The target is a bacterial streptothricin hydrolase.

Target sequence: MKQPSSALLCIDLQREYFEAGRPLRVPDGASALANSLKLLEAARKIEIPVVHIRHVSLKPGAVTFAPGSRYLEFADEVSSREGEPIITKTKPGAFYDTDLDVYLRSRNIARLYLCGLLSFMCVDTTAREAHARGYEVVFVSDATAALPIGDLSADVVHQVVCAIQGWMFSTVLRTDDAITLLTGELK

Starting binder: MTIEERAQEVANKTVMKYGMSAGFGDVTKEDLDKLYDAIKEEAATLSGDDAEELMDIAMDWLEDMRNQ

Co-folded model of the target and the binder:
């Protein structure tokens, strides 16, 4: 049975989320980054399209994701290559007011693998946008991560997001299973 | 938990509390006073040397953010 044409979206894997002293540094960021790198390497090996999503804040006086900030740069491990478009967004969803849909349609992409940050915000919003647009979504649970919200731990926030995603929007897989699906196509 | 990790946790919680009110991911220079106040409140729960270390770490971070 023929697999749909697939792409990998690396969402907001920017230094703002990883470096000490940044107010949005992700507690489980290193693990999500390592798994995102595994996905990226797999996608490059079989030559499926990779799109890097970059968040920028347009609020006056922005501290996080500020224009011109070095913290906008992708983590070194997941730096983009020539031929891998970078799509800049200013809202949670990667499709809103961007060229993402046009790019994916021009390549007949029907399935999206999502990794990156934050699971409950930009990754979640993008997954729901993709689902509404008719894409099959693979939400790679351990290649995303959350922050705590109020008294809810990052782990609890993340588990709820993954449960909701799996219920209505996405196929939720761990990195190794996502790579098997991505590269195996037969299993 | 190290004092730096505690400072990072306070920063996360503060941004999430006020970021939801002002839009997620959009910490601005206006929010830095709230971050300072939250760190100071946490320091008040610690004993002398730990409180001093927490404030030293936080002040370095706040200075960097103000000057960017």

All structures and outcomes here are computed predictions, with no experimental confirmation.

## Trial 1

Would swapping the binder's valine 15 to serine, leucine 32 to glutamine and glutamine 68 to tyrosine make it stronger or weaker? Far weaker, by prediction.

Before the swaps, binder Val15 rests against target Leu24, and binder Leu32 against target Val63. The binder's last residue, Gln68, hydrogen-bonds to target Arg22 and the Val63 backbone. Polar replacements at 15 and 32 may spoil the hydrophobic contacts, but the variant cannot be placed reliably, so the cause stays open.

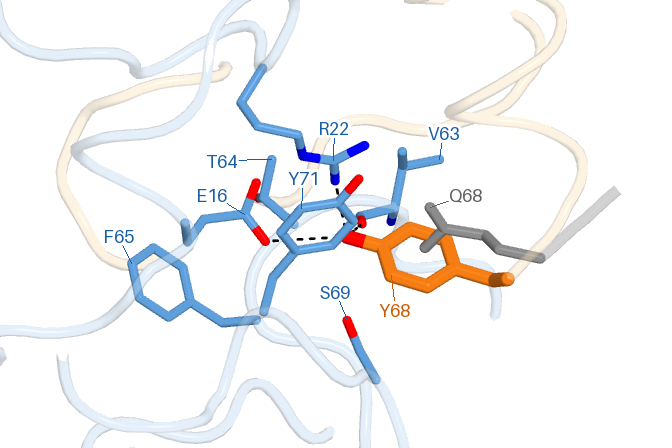
Glutamine 68 to tyrosine near target Arg22, Val63 and Tyr71, with the old side chain gray, the new one orange and target residues blue. Throughout, dashed lines are the polar contacts of just the one model drawn; the text goes by what most predictions agree on, which may be fewer bonds.

## Trial 2

Would lysine 13 to proline, phenylalanine 24 to alanine and tryptophan 61 to leucine be a gain or a loss for binding? A large predicted loss.

Binder Lys13 only grazes the target, Phe24 has no lasting contact, and Trp61 lies against target Gly21. No dependable pose emerges afterward. Proline lacks the backbone NH that a helix needs and could disrupt the first helix, while leucine offers less surface than tryptophan.

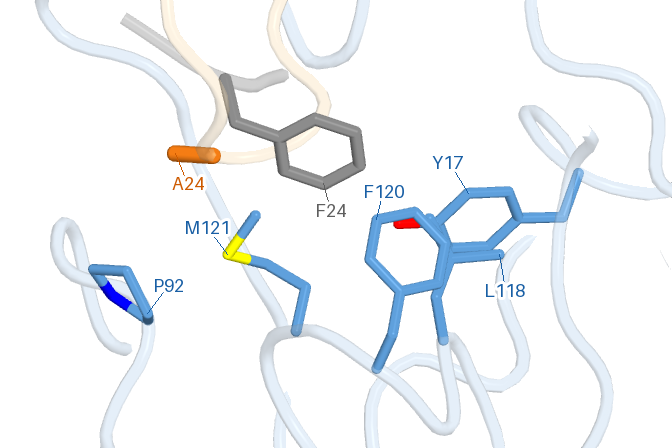
Phenylalanine 24 to alanine, with target Leu118, Phe120 and Met121.

## Trial 3

What would you expect from glutamate 4 to leucine, phenylalanine 24 to leucine and aspartate 26 to asparagine? Expect weaker binding, probably.

In the binder's loop, Leu24 gains hydrophobic contact with target Leu118 and Met121. Binder Asn26 keeps the hydrogen bond to target Ser57 but fits less closely against it, and lacks a negative charge to complement the neighboring target Lys59. Binder position 4 loses its faint touch on target Ala20. These losses may outweigh the gain.

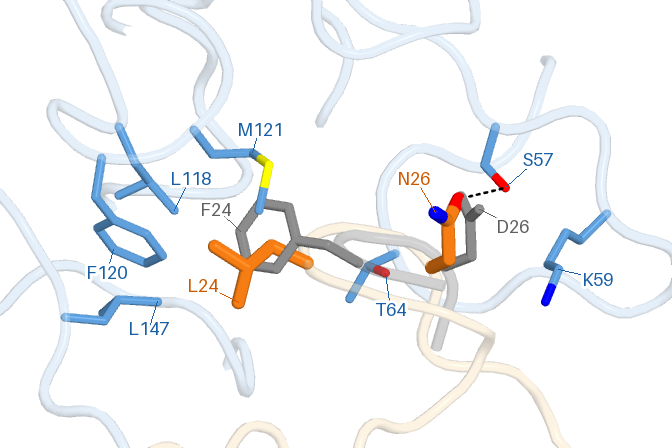
Aspartate 26 to asparagine and phenylalanine 24 to leucine, with target Ser57, Lys59, Leu118 and Met121.

## Trial 4

With asparagine 12 to glutamine, methionine 16 to leucine and tryptophan 61 to glutamate, would the binder lose grip? Yes, its modelled grip loosens greatly.

Binder Asn12 hydrogen-bonds to the backbone of target Pro23 and Arg25, and binder Met16 nestles against target Phe120, Leu147 and Ile149. The variant's position is uncertain. A longer amide could miss those backbone partners, branched leucine could fit less well, and glutamate replaces a broad ring with a charge.

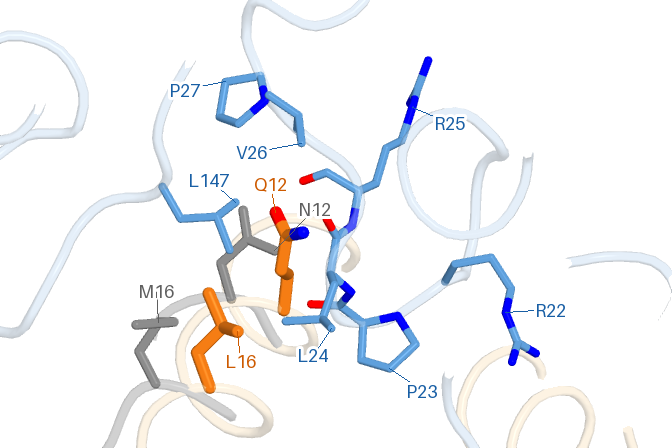
Asparagine 12 to glutamine and methionine 16 to leucine, laid onto the earlier pose near target Pro23, Arg25 and Leu147.

## Trial 5

Do alanine 11 to aspartate, phenylalanine 24 to methionine and glutamine 68 to arginine strengthen the binder's hold? No, predicted binding gets much weaker.

Binder Ala11 sits at the edge of target Pro23, a nonpolar neighbor for aspartate's charge. Binder Arg68 would put a positive charge beside target Arg22, where glutamine makes a hydrogen bond. Both mismatches are plausible, but there is no trustworthy pose to check them against.

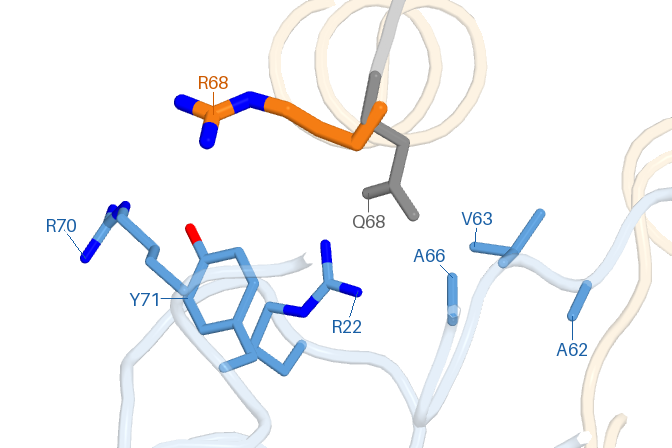
Glutamine 68 to arginine, with target Arg22, Val63 and Arg70.

## Trial 6

Suppose glutamate 9 to aspartate, methionine 20 to phenylalanine and aspartate 64 to glutamate were present. Would the binder be poorer? No, it is predicted to be about as good as before.

Binder Asp9 now brushes target Pro148, and binder Phe20 loses methionine's light contact with target Ile149. The longer Glu64, in the binder's third helix, hydrogen-bonds to target Tyr71. These peripheral changes may be small or may cancel, and none is kept.

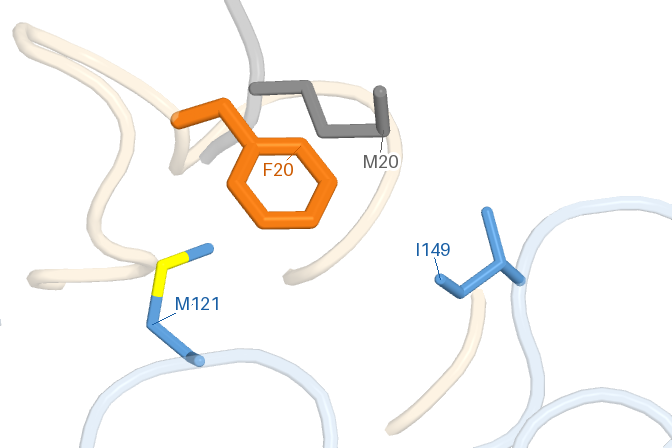
Methionine 20 to phenylalanine, with target Met121 and Ile149.

## Trial 7

Would alanine 22 to tyrosine and tryptophan 61 to tyrosine give a stronger or weaker binder? A much weaker one, in the model.

Binder Ala22 just reaches target Lys59, and a bulky ring may not fit there. Binder Tyr61 remains aromatic but may cover target Gly21 less well than tryptophan. With no settled pose, neither swap can be singled out.

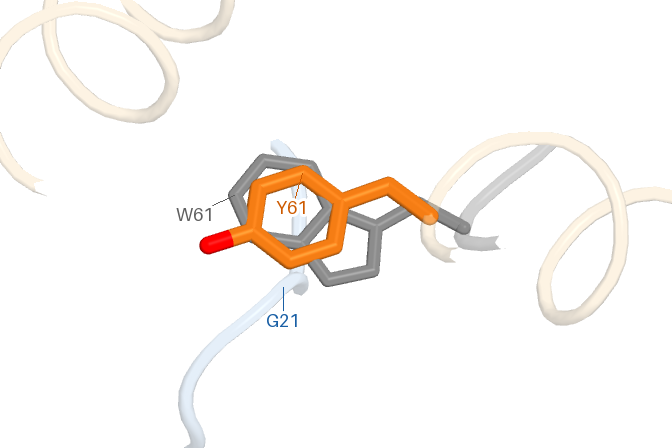
Tryptophan 61 to tyrosine, with target Gly21.

## Trial 8

Are glutamate 4 to lysine and glutamine 68 to leucine a gain or a loss? A loss, as computed.

Leucine's side chain cannot hydrogen-bond, and binder Leu68 gives up the links to target Arg22 and Val63, leaning on target Tyr71 instead. Binder Thr28 also slips off target Ala62, and binder Lys4 makes no lasting contact. The hydrophobic contact seems a poor trade for glutamine's bonds, though the charge reversal at 4 could contribute.

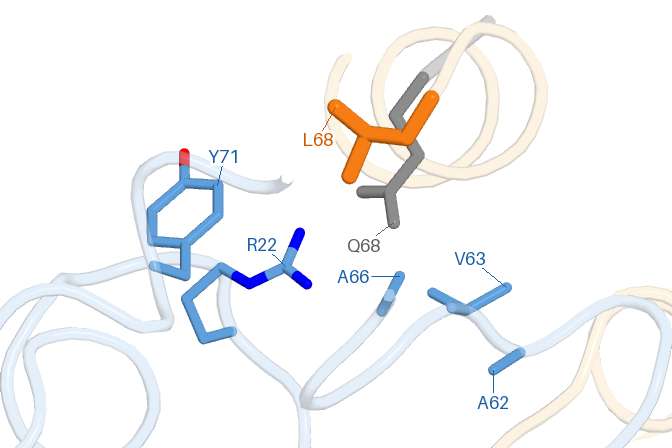
Glutamine 68 to leucine, with target Arg22, Val63 and Tyr71.

## Trial 9

What should follow from valine 15 to leucine, methionine 20 to glutamine and aspartate 26 to phenylalanine? Expect binding to weaken.

Binder Phe26 meets target His55 and Phe65 but cannot hydrogen-bond to target Ser57. Binder Leu15 shifts from target Leu24 to Pro23, and binder Gln20 leaves target Ile149. Although binder Met16 gains contacts, the unchanged Asn12 loses its bonds to the target's backbone. The larger side chains may be nudging the first helix out of place.

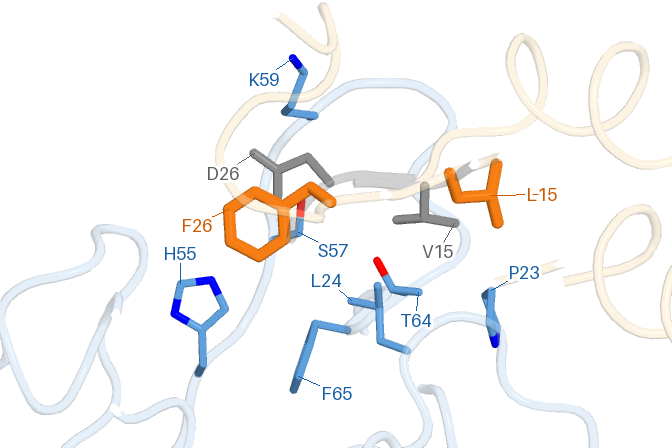
Aspartate 26 to phenylalanine and valine 15 to leucine, with target Pro23, Leu24, His55, Ser57 and Phe65.

## Trial 10

Would a variant with glutamate 4 to alanine and glutamine 68 to aspartate lose grip? Yes, its grip is predicted to loosen.

Binder Asp68 forms a salt bridge with target Arg22 but loses glutamine's backbone bond and close fit with target Val63. The shorter side chain apparently cannot serve both partners. Binder Ala4 also loses the light contact with target Ala20, so position 68 may not be the whole explanation.

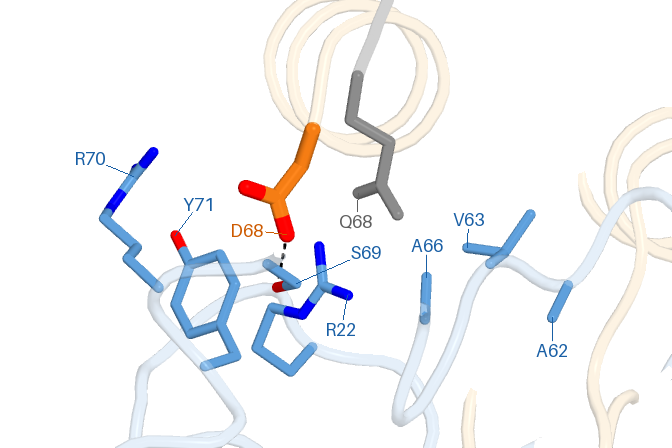
Glutamine 68 to aspartate, with target Arg22 and Val63.

## Trial 11

Do valine 27 to leucine and leucine 32 to arginine strengthen the hold on the target? No, modelled binding falls sharply.

Binder Val27 fits against target Val63 and Thr64 and hydrogen-bonds to both through its backbone. Such pairing needs precise spacing, which a longer side chain could upset. Binder Arg32 would bring a charge to the hydrophobic target Val63. These remain inferences, since the variant finds no reliable placement.

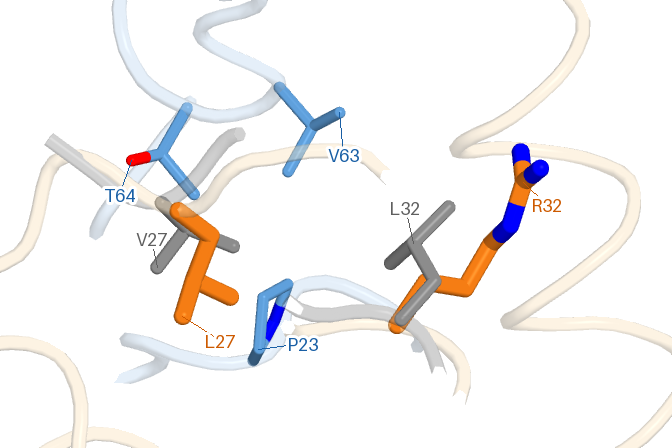
Valine 27 to leucine and leucine 32 to arginine, with target Pro23, Val63 and Thr64.

## Trial 12

Suppose the binder carried alanine 7 to valine, alanine 11 to leucine and phenylalanine 24 to serine. Would it be poorer? No, it is predicted to bind better, and becomes the best design so far.

Binder Leu11 lightly touches target Gly21 as well as Pro23. Positions 7 and 24 of the binder have no lasting target contact before or after, and its Leu32 drifts off target Val63. The contacts do little to explain the gain. All three swaps carry forward.

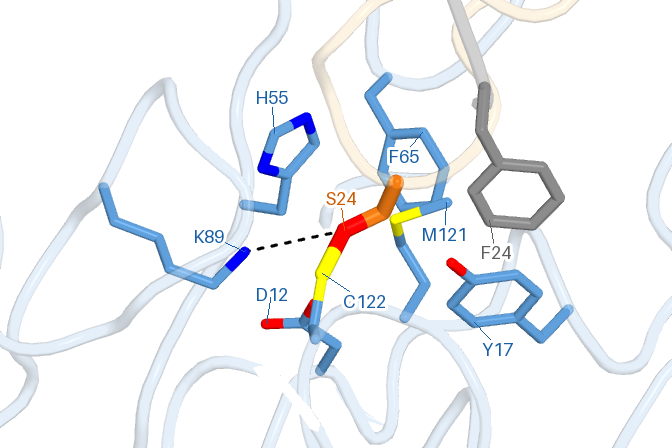
Phenylalanine 24 to serine, with the old binder laid onto the new pose near target Tyr17, His55 and Met121.

## Trial 13

Would glutamine 8 to leucine, aspartate 26 to lysine and lysine 29 to glutamate make the binder stronger or weaker? Far weaker than the best design so far, by prediction.

Binder Gln8 hydrogen-bonds to the backbone of target Gly21 and Arg22, and binder Asp26 to target His55 and Ser57. Binder Lys29 pairs backbones with target Gly61. The variant has no convincing pose. Leucine cannot make glutamine's bonds, and lysine at 26 might be repelled by target Lys59.

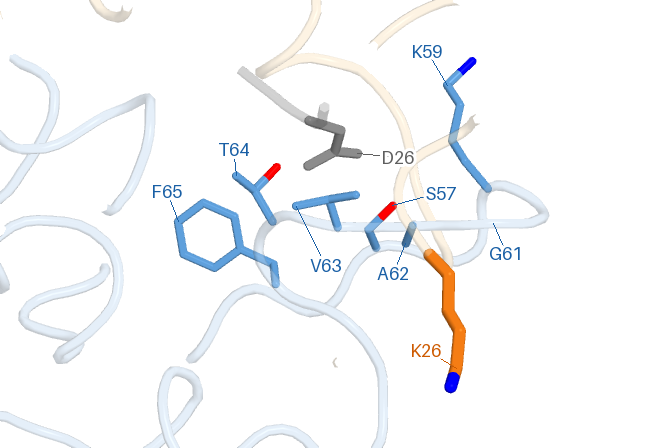
Aspartate 26 to lysine, laid onto the earlier pose near target Ser57, Lys59 and Thr64.

## Trial 14

Would serine 21 to glutamate and glycine 25 to isoleucine be a gain or a loss? A predicted gain, and both swaps join the best design so far.

Binder Glu21 gives up serine's contact with target Lys59. Binder Ile25 grazes target Leu24, as glycine did, and also Thr64. Target Ile149 now rests against binder Met20 instead of Met16. Isoleucine may stiffen the binder's loop, but the contacts offer no clear reason.

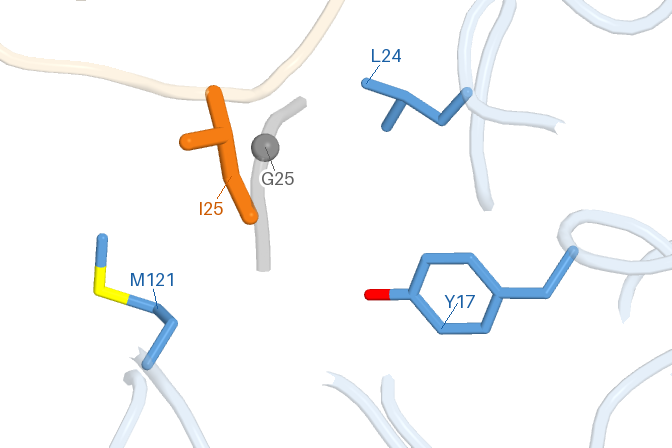
Glycine 25 to isoleucine, with target Tyr17, Leu24 and Met121.

## Trial 15

What would you expect from glutamine 8 to asparagine, isoleucine 25 to methionine and leucine 54 to phenylalanine? Expect stronger binding, probably, and all three enter the best design so far.

Binder Met25, flexible and unbranched, reaches the hydrophobic patch of target Leu118, Phe120 and Met121, and binder Met16 regains target Ile149. The shorter binder Asn8 loses its bonds to the target's backbone but stays against target Arg25. Binder Phe54 makes no lasting contact. Filling the patch is the likeliest benefit, though it is not tested alone.

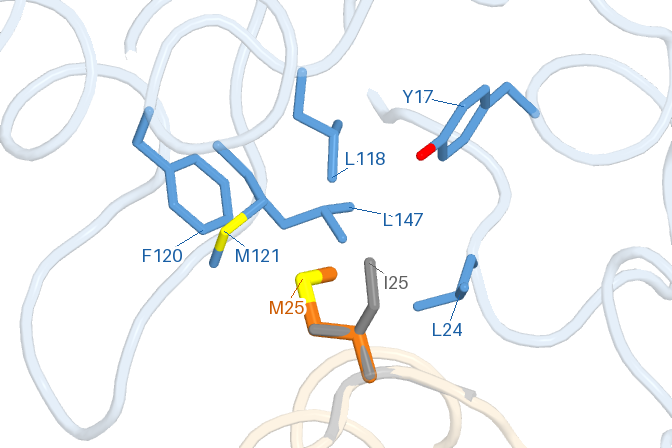
Isoleucine 25 to methionine, with target Leu118, Phe120 and Met121.

## Trial 16

With asparagine 8 to glutamine, methionine 25 to glycine and methionine 65 to leucine, would the binder lose grip? Yes, its computed grip loosens, and the swaps are dropped.

Binder Gln8 recovers its bonds to the backbone of target Gly21 and Arg22, and binder Leu65 keeps methionine's contacts with target Pro23 and Val63. Binder Gly25, however, leaves the patch around target Phe120. This suggests that covering the patch is worth more than the restored bonds.

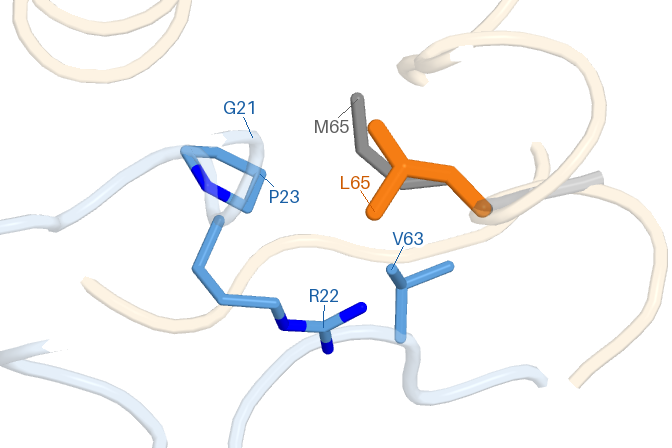
Methionine 65 to leucine, with target Pro23 and Val63.

## What this target wants

The best design overall comes from trial 15 and is predicted to bind far better than the start. It carries Val7, Asn8, Leu11, Glu21, Ser24, Met25 and Phe54.

Final binder: MTIEERVNEVLNKTVMKYGMEAGSMDVTKEDLDKLYDAIKEEAATLSGDDAEEFMDIAMDWLEDMRNQ

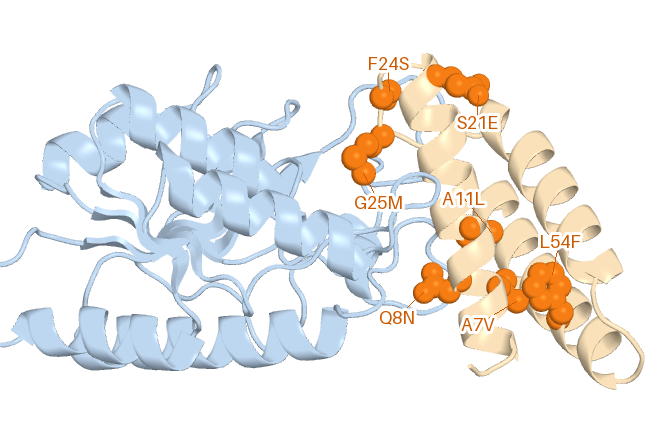
The final complex, with the target pale blue, the binder pale orange and side chains that differ from the start as orange spheres.

The predictions favor flexible hydrophobic side chains at binder positions 16 and 25, where methionines cover target Leu118, Phe120, Met121, Leu147 and Ile149. They also favor nonpolar contact from binder Leu11, Val15, Trp61 and Met65 along the target loop from Ala20 to Leu24.

The favored polar anchors are binder Asn12 on that loop's backbone, binder Asp26 at target Ser57, and binder Gln68 spanning target Arg22 and Val63. Binder residues 27 to 29, with compact valine at 27, should keep their backbone pairing with target Gly61, Val63 and Thr64.

The predictions discourage replacing binder Asp26, Trp61 or Gln68, or putting proline in the first helix, though each such swap is tried only alongside others. A new salt bridge or hydrophobic contact is not enough to raise predicted binding in variants that also give up these anchors.